Engineer: What is the target, and where does the binder sit?

Analyst: It is a DUF995 domain-containing protein from Rhodobacterales, possibly just one domain of it. The site is rich in lysine and combines a helix near the C-terminus with neighbouring loops and strands. All structures and binding effects here are computed predictions, and none is measured.

Engineer: The target sequence is: MYFRKSIYLVGFVAATTFGATTLHADPKPKNTKATDSQTVANFYAGTSRLWKSCKPGGVYLGGGWEAQAYCKRKSESVSVGKWSVKRGVLCIDLVHYWQQGDGVGSKPNDDRECIAHITDADGQIWRSWNDDGDWWRLQAVKDDKGAAKGFKLKSKVTRLRKKLGV

The starting minibinder, 67 residues long, is: NSAVEKLRNGFEKVLRKHAAKHRELAEKVKNAEGGSPEEIEDLVLEIGDFLEDLEMDLNEAIDEAQQ

This is the structural model for those sequences.
């Protein structure tokens, strides 16, 4: 899963070449420090991250550090684990479960999802996924299409966990 | 206009896609009297699951109408 860059070129600032150079969101911002971990935790607790690779899918980040996720591709899976924030870096650790014949398959996630957060001199928080070198301004949840308040796929997670006994 | 027409067509498509499941769940609710607590819980989860699918598809239709 990845976010679309939500960077847009502000309208007629492009009438000057100087305006275009001030709207870069890809490179790491300068003069930054790791965002306070409590600030990061408060932002994500009680929200869901939506996954475009699943139809539907996403992970809920609970206030007690619980992480629960659902994903439907050809088949469905449910995931259970925890999230944490250290030095501004939010990481999610999941075990995936799915129906496999008459039993239950399981697997720890192959790639741990981590989101780094830094704060620039103006107080703007930026985030980057899995050290991929692309940086994005942190948006309020209501403005972020990859996010939602609350446990968005709670019924799917609950049903599948019950079905699988996990 | 064009956005309104896209929205109307998108909503109609989504509602048609989900019509059979909606009827199935409505019948289960109608017949649920006397069910055990576990049977009622399972039905509630099935309804919630359906609402999650419906919400996702309707949001996609809204997004497509807005480009």
């Amino acid at each position: 899963m990845y976010f679309r860059k939500s960077i847009y070129l502000v309208g007629f600032v492009a009438a000057t070449t100087f305006g275009a150079t001030t709207l870069h969101a890809d490179p790491k911002p300068k003069n930054t420090k790791a965002t306070d971990s409590q600030t990061v935790a408060n932002f994500y607790a009680g929200t869901s991250r939506l996954w475009k690779s699943c139809k539907p899918g996403g992970v809920y980040l609970g206030g007690g550090w619980e992480a629960q996720a659902y994903c439907k591709r050809k088949s469905e899976s449910v995931s259970v684990g925890k999230w944490s924030v250290k030095r501004g870096v939010l990481c999610i650790d999941l075990v995936h479960y799915w129906q496999q014949g008459d039993g239950v398959g399981s697997k720890p996630n192959d790639d741990r999802e981590c989101i780094a957060h830094i704060t620039d001199a103006d107080g703007q928080i930026w985030r980057s996924w899995n050290d991929d070198g692309d940086w994005w301004r942190l948006q309020a949840v209501k403005d972020d299409k990859g996010a939602a308040k609350g446990f968005k796929l709670k019924s799917k997670v609950t049903r599948l966990r019950k079905k699988l006994g996990v | 206009n064009s956005a309104v027409e896209k929205l109307r067509n998108g909503f109609e498509k989504v509602l048609r896609k989900h019509a059979a499941k909606h009827r199935e769940l409505a019948e289960k609710v109608k017949n649920a009297e006397g069910g055990s607590p576990e049977e009622i819980e399972d039905l509630v989860l099935e309804i919630g699951d359906f609402l999650e699918d419906l919400e996702m598809d309707l949001n996609e239709a809204i997004d497509e109408a807005q480009q």

How do they meet?

Analyst: Through the binder's second helix. Its E41, D42, D49, E52, D53 and E55 face basic target residues, chiefly K152, K156, R159 and K162. Binder L45 lies against the target helix, and binder M56 against a target strand.

Engineer: The first trial is E55D. What happens?

Analyst: The edit is predicted to be tolerated, with little change. Aspartate is shorter than glutamate but still forms the salt bridge to target K152, so charge may matter more than reach here. The starting sequence remains the best design so far.

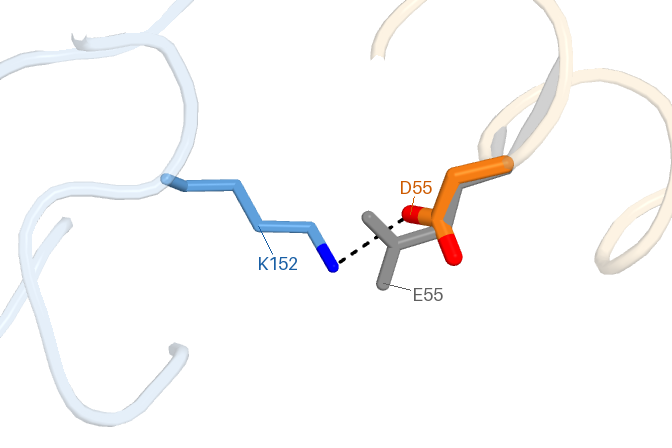
E55D beside target K152, with the old side chain gray, the new one orange and target residues blue. Each close-up shows one of several predicted models, with close polar atoms joined by dashes; the discussion ignores those that don't recur across predictions.

Engineer: What about E52G?

Analyst: The modelled interface deteriorates sharply. Binder E52 nestles against target L153, S155 and K156, hydrogen-bonds to the backbone of K154, S155 and K156 and to the S155 side chain, and pairs with the charge of K156. Glycine has no side chain for any of this, and the variant cannot be placed reliably.

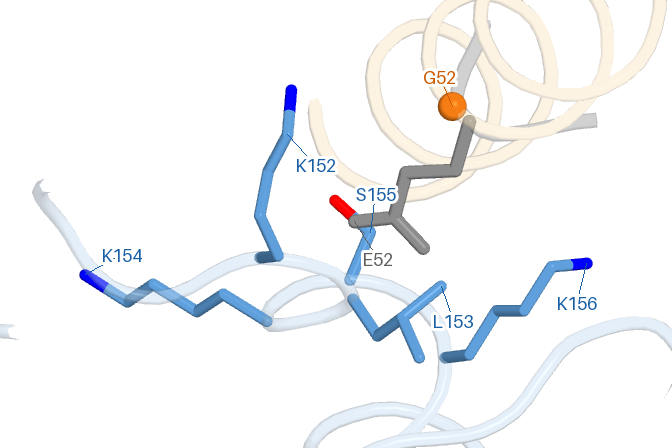
E52G with target residues K152 through K156.

Engineer: And E52Q?

Analyst: It is far less likely to bind, by the model, and has no dependable placement. Glutamine keeps the size but loses the charge and swaps an accepting oxygen for a donor. Glutamate probably caps the start of the target helix, where exposed backbone NH groups favor a carboxylate.

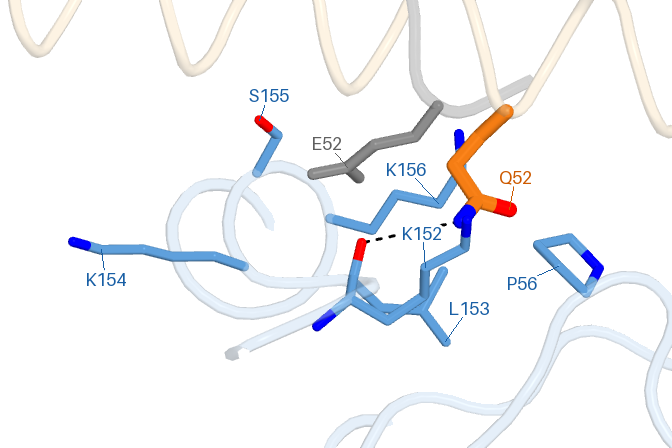
E52Q with target P56 and K152 through K156.

Engineer: How does D49Y fare?

Analyst: It is predicted to be very damaging. Binder D49 forms salt bridges with target K156 and R159, plus a backbone hydrogen bond with K156. With tyrosine, no convincing complex emerges. The ring may be too bulky so close to the target helix.

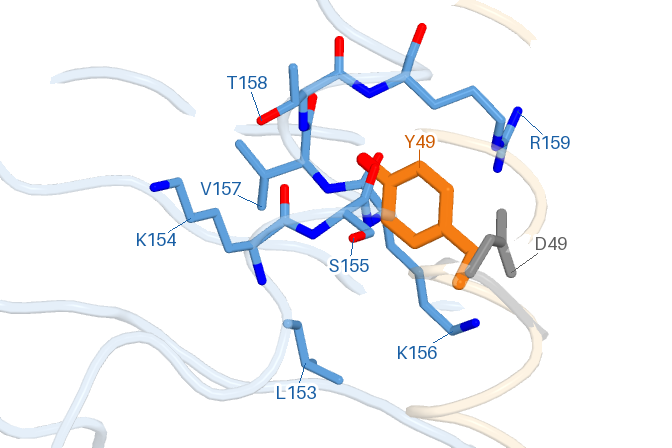
D49Y laid onto the earlier design's pose, with target L153 through R159.

Engineer: What does M56W do?

Analyst: The modelled interface improves greatly. Methionine rests on target K55 and P56, and tryptophan extends that contact to G57. Its broad, flat ring plausibly covers this strand better. Elsewhere, binder Q66 gains a hydrogen bond to target K145, while binder E41 loses its salt bridge to K162 and D49 its backbone bond with K156. M56W is carried forward in the best design so far.

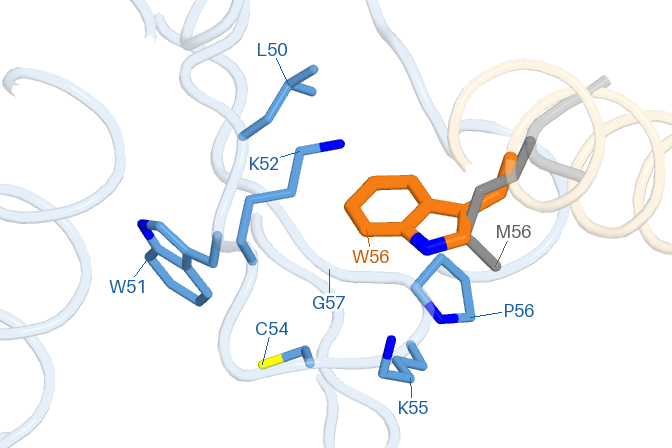
M56W with target L50, W51, K52 and C54 through G57.

Engineer: On that background, what about E55P?

Analyst: The variant is predicted to bind much more weakly. Proline gives up the salt bridge to target K152, holds no lasting contact and probably distorts the binder helix. Binder D63 and Q66 both let go of target K145, and binder D49 trades packing against K156 for a backbone hydrogen bond.

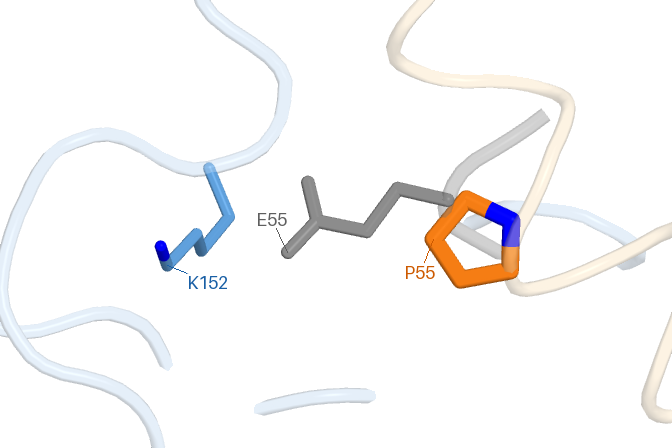
E55P beside target K152.

Engineer: What comes of E52P?

Analyst: The prediction is heavily damaging, and the binder's position becomes uncertain. Proline cannot supply glutamate's hydrogen bonds to target K154, S155 and K156, and it may kink the helix as well.

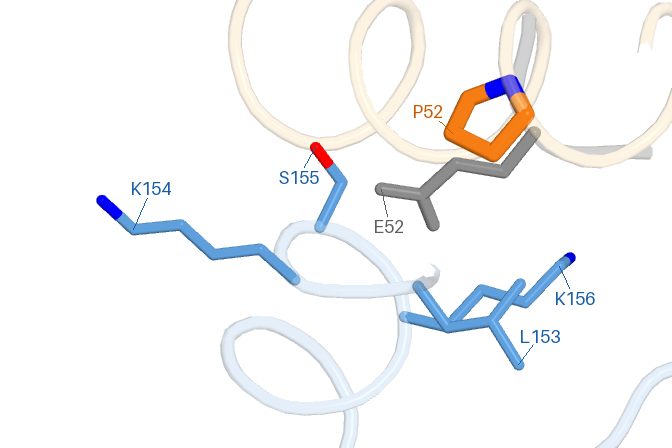
E52P laid onto the earlier design's pose, with target L153 through K156.

Engineer: How about E60Y?

Analyst: The modelled interface deteriorates. In the best design so far, binder E60 makes a salt bridge with target K55, whereas tyrosine finds no stable partner. The bond from binder Q66 to target K145 also goes. An acid seems better suited to this lysine than a neutral ring.

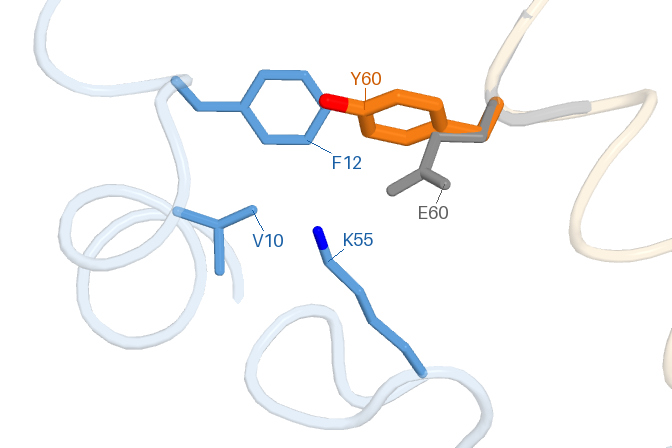
E60Y with target V10, F12 and K55, the old binder laid onto the new pose.

Engineer: What is the result of E46I?

Analyst: Predicted binding is essentially unchanged. Binder E46 lies against target R159, which isoleucine only grazes, while binder L45 picks up contact with target S155. Position 46 looks peripheral, and the edit is not kept.

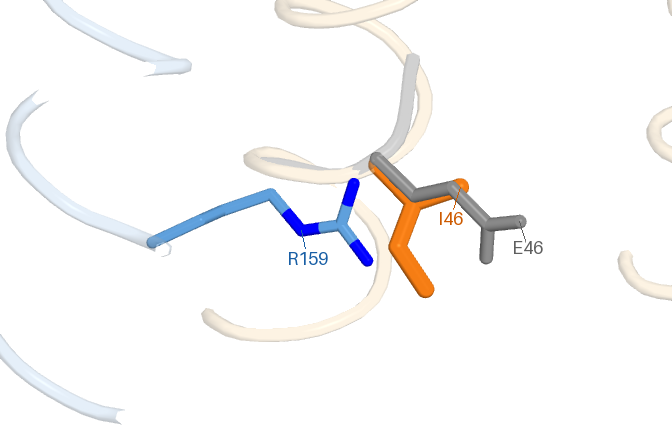
E46I beside target R159.

Engineer: And G48D?

Analyst: By the model, binding becomes much less likely. Glycine and aspartate alike only brush target S155. Binder E46 loses its packing against target R159 and D49 against K156, while L45 gains contact with S155 and E60 with K55. These shifts do not clearly explain so large a drop, though the added side chain may disturb the close approach of the helices.

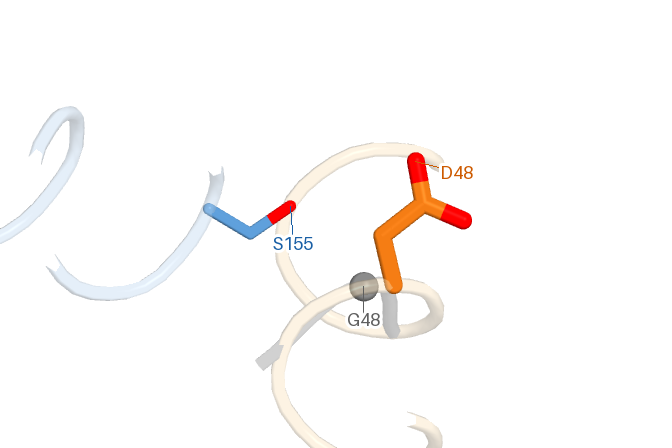
G48D beside target S155.

Engineer: What happens with L45W?

Analyst: This design is predicted to bind more weakly. Leucine sits against target T158 and R159, and tryptophan keeps those while also reaching K154 and S155. The wider contact does not account for the decline; perhaps the ring fits less comfortably than leucine.

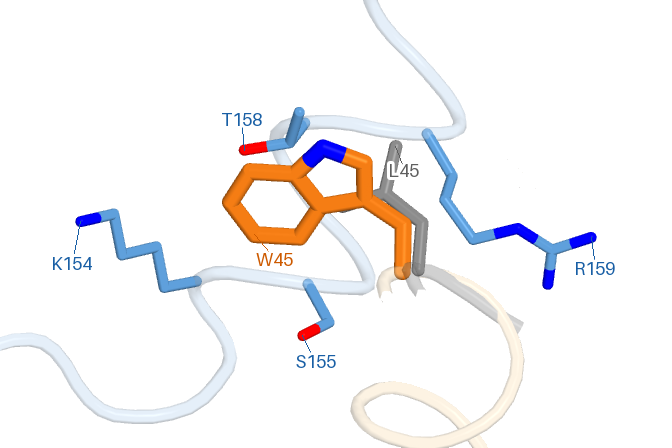
L45W with target K154, S155, T158 and R159.

Engineer: What does the model make of D63E?

Analyst: The edit is predicted to be tolerated, with no real gain. Binder D63 forms salt bridges with target K52 and K145. Glutamate retains only K52, and binder Q66 loses its bond to K145. The K145 contacts thus appear dispensable, and D63 stays.

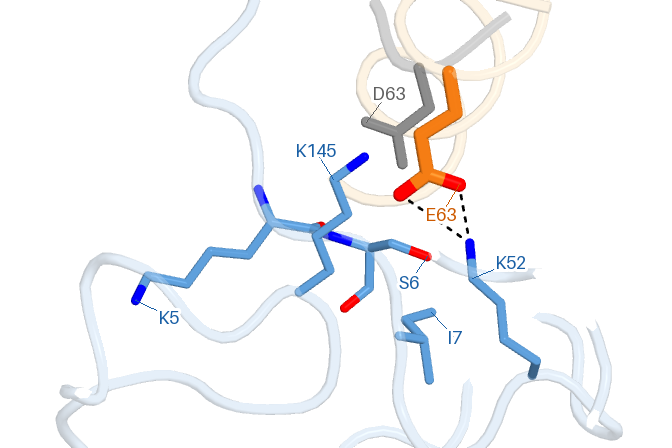
D63E with target K5, S6, I7, K52 and K145.

Engineer: How does E52V turn out?

Analyst: There is a large deterioration in the modelled interface. Valine touches target P56, L153 and K156 but cannot make glutamate's hydrogen bonds. Binder D49 loses its salt bridge to K156 while gaining a bond to that residue's backbone and contact with S155. Binder E60 gains packing against target K55, and Q66 releases K145. Nonpolar contact apparently cannot replace the cap.

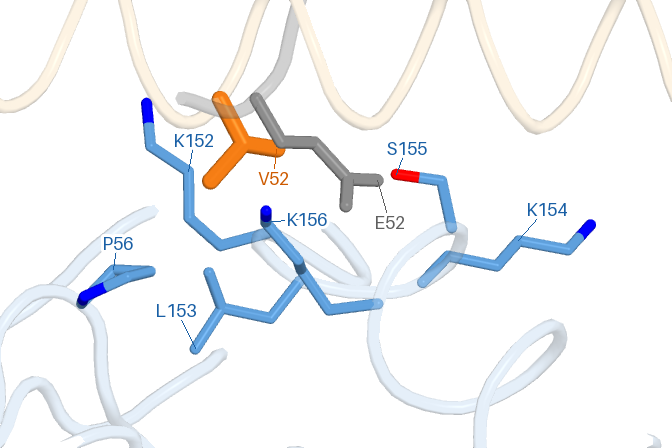
E52V with target P56 and K152 through K156.

Engineer: What about W56K?

Analyst: Far weaker binding is predicted, with no trustworthy arrangement of the chains. Lysine removes the ring that covers target K55, P56 and G57. It also brings positive charge to an already basic surface, which probably adds to the cost.

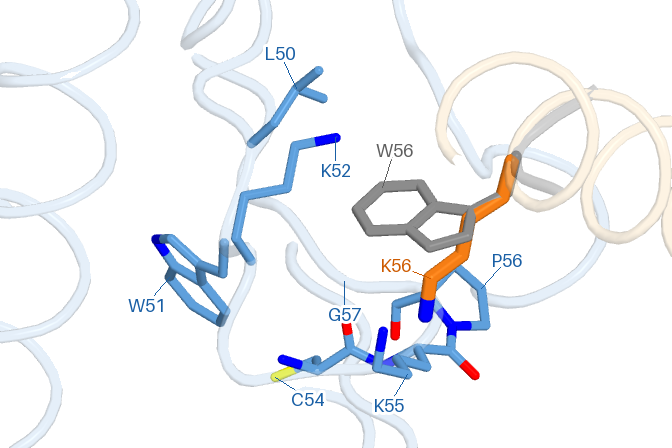
W56K laid onto the earlier design's pose, with target L50, W51, K52 and C54 through G57.

Engineer: And E52Y?

Analyst: It is predicted to be severely damaging, leaving the binding geometry unresolved. Tyrosine is bulky and neutral, and its hydroxyl is presumably a poor substitute for a carboxylate against the backbone of target K154 through K156.

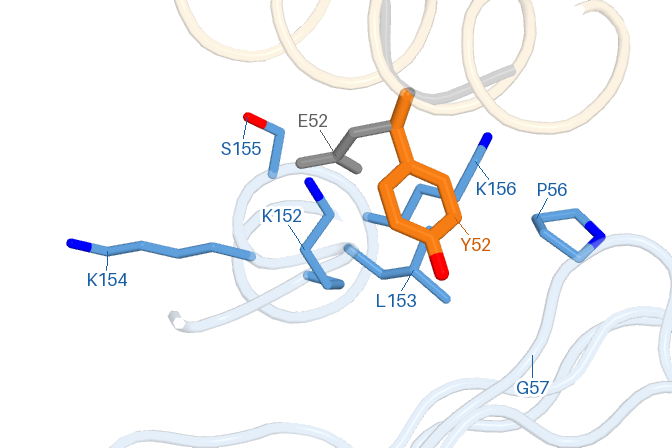
E52Y laid onto the earlier design's pose, with target P56, G57 and K152 through K156.

Engineer: What does E52S give?

Analyst: A design much less likely to bind, by the model, and again without a reliable placement. Serine can hydrogen-bond, but it is uncharged and probably too short to reach the target backbone that glutamate holds.

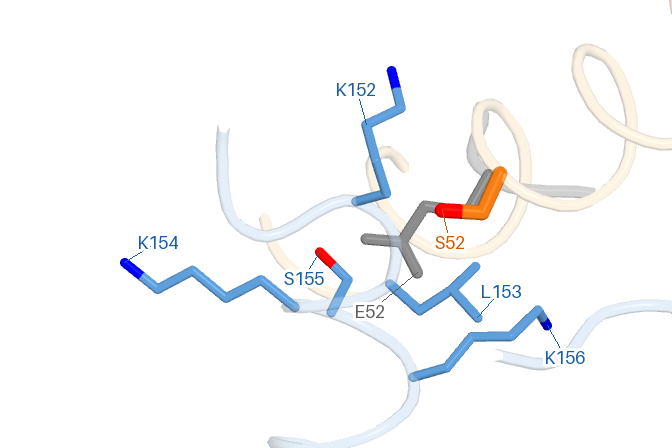
E52S with target K152 through K156.

Engineer: How does L45N do?

Analyst: The modelled interface deteriorates greatly, and the binder has no well-defined seat. Leucine likely covers the nonpolar parts of target T158 and R159, a job that polar asparagine does poorly. Taken with L45W, this suggests a need for a medium-sized hydrophobic side chain.

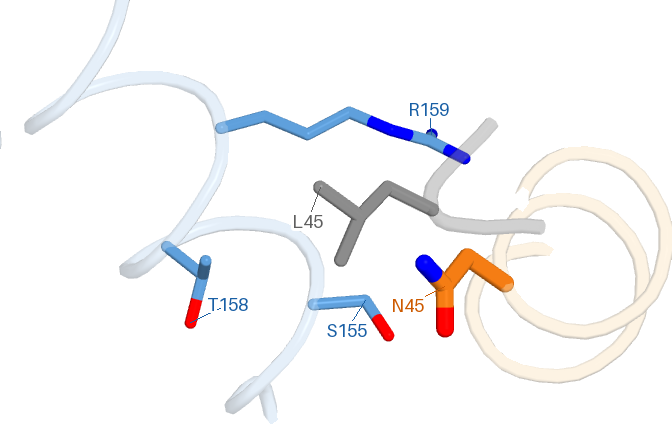
L45N with target S155, T158 and R159.

Engineer: What is the outcome of E55L?

Analyst: The binder is predicted to bind more weakly. Leucine loses the salt bridge to target K152 and makes no persistent contact, while binder D63 and Q66 lose their links to target K145. Since leucine suits helices and aspartate is tolerated here, the missing charge is the likely cause.

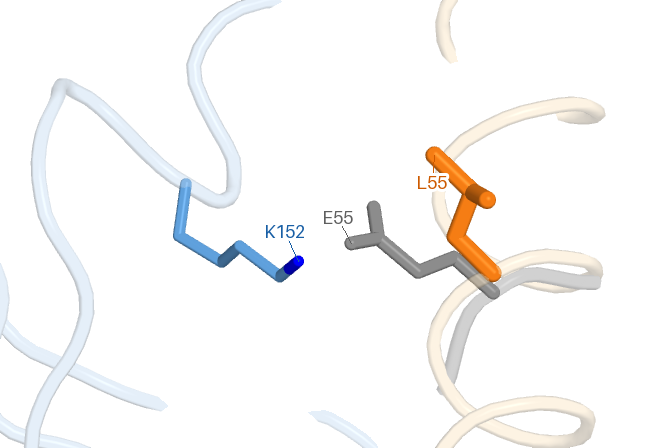
E55L beside target K152.

Engineer: What happens with D49S?

Analyst: The edit is predicted to be advantageous. Aspartate lies against target K156 and R159 and forms salt bridges with both, whereas serine just hydrogen-bonds to K156. Binder E41 regains its salt bridge with target K162. The contacts alone do not settle why this helps, but a smaller side chain may let the helices sit better, which also fits the D49Y result. D49S joins the best design so far.

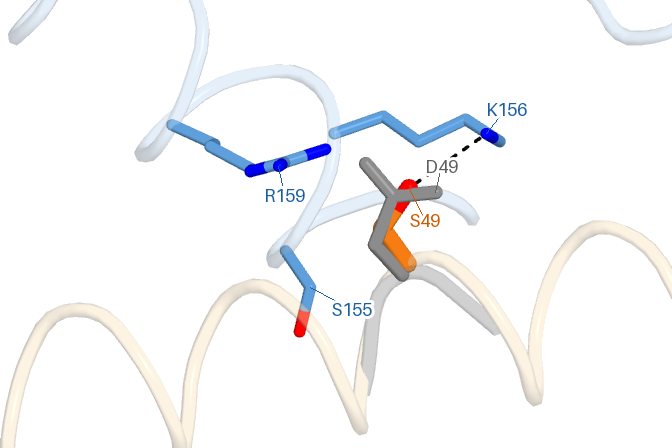
D49S with target S155, K156 and R159.

Engineer: Which design is best overall?

Analyst: The one with D49S+M56W. It is predicted to bind far more tightly than the start, and its interface is modelled with confidence, with binder W56 now also touching target L50. Its sequence is: NSAVEKLRNGFEKVLRKHAAKHRELAEKVKNAEGGSPEEIEDLVLEIGSFLEDLEWDLNEAIDEAQQ

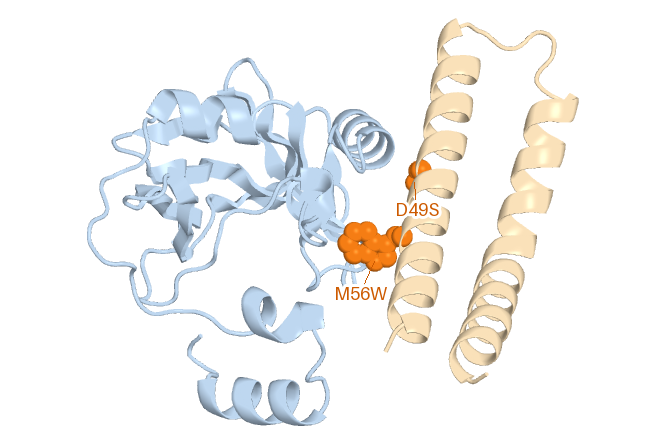
The whole final complex, with the target pale blue, the binder pale orange and the side chains changed by D49S+M56W as orange spheres.

Engineer: So what does this target want from a binder?

Analyst: The predictions favor an acidic helix with a few well-fitted anchors. Binder position 52 needs glutamate, hydrogen-bonded to the start of the target helix at K154 through K156; every replacement tried is very damaging in the model. Position 56 favors tryptophan over the target strand at K55, P56 and G57, and position 45 favors leucine against target T158 and R159. Between them, the models prefer small residues, glycine at 48 and serine at 49.

Acids are favored at binder 55, facing target K152, and at binder 60, facing target K55. Binder E41, D42 and D53 also form salt bridges, though no trial edits them. Position 46 tolerates isoleucine, and 63 takes either acid.

The predictions argue against proline in this helix, lysine at 56, large rings at 45 or 49, asparagine at 45 and aspartate at 48. Even on this basic surface, an acid appears to help only where it fits.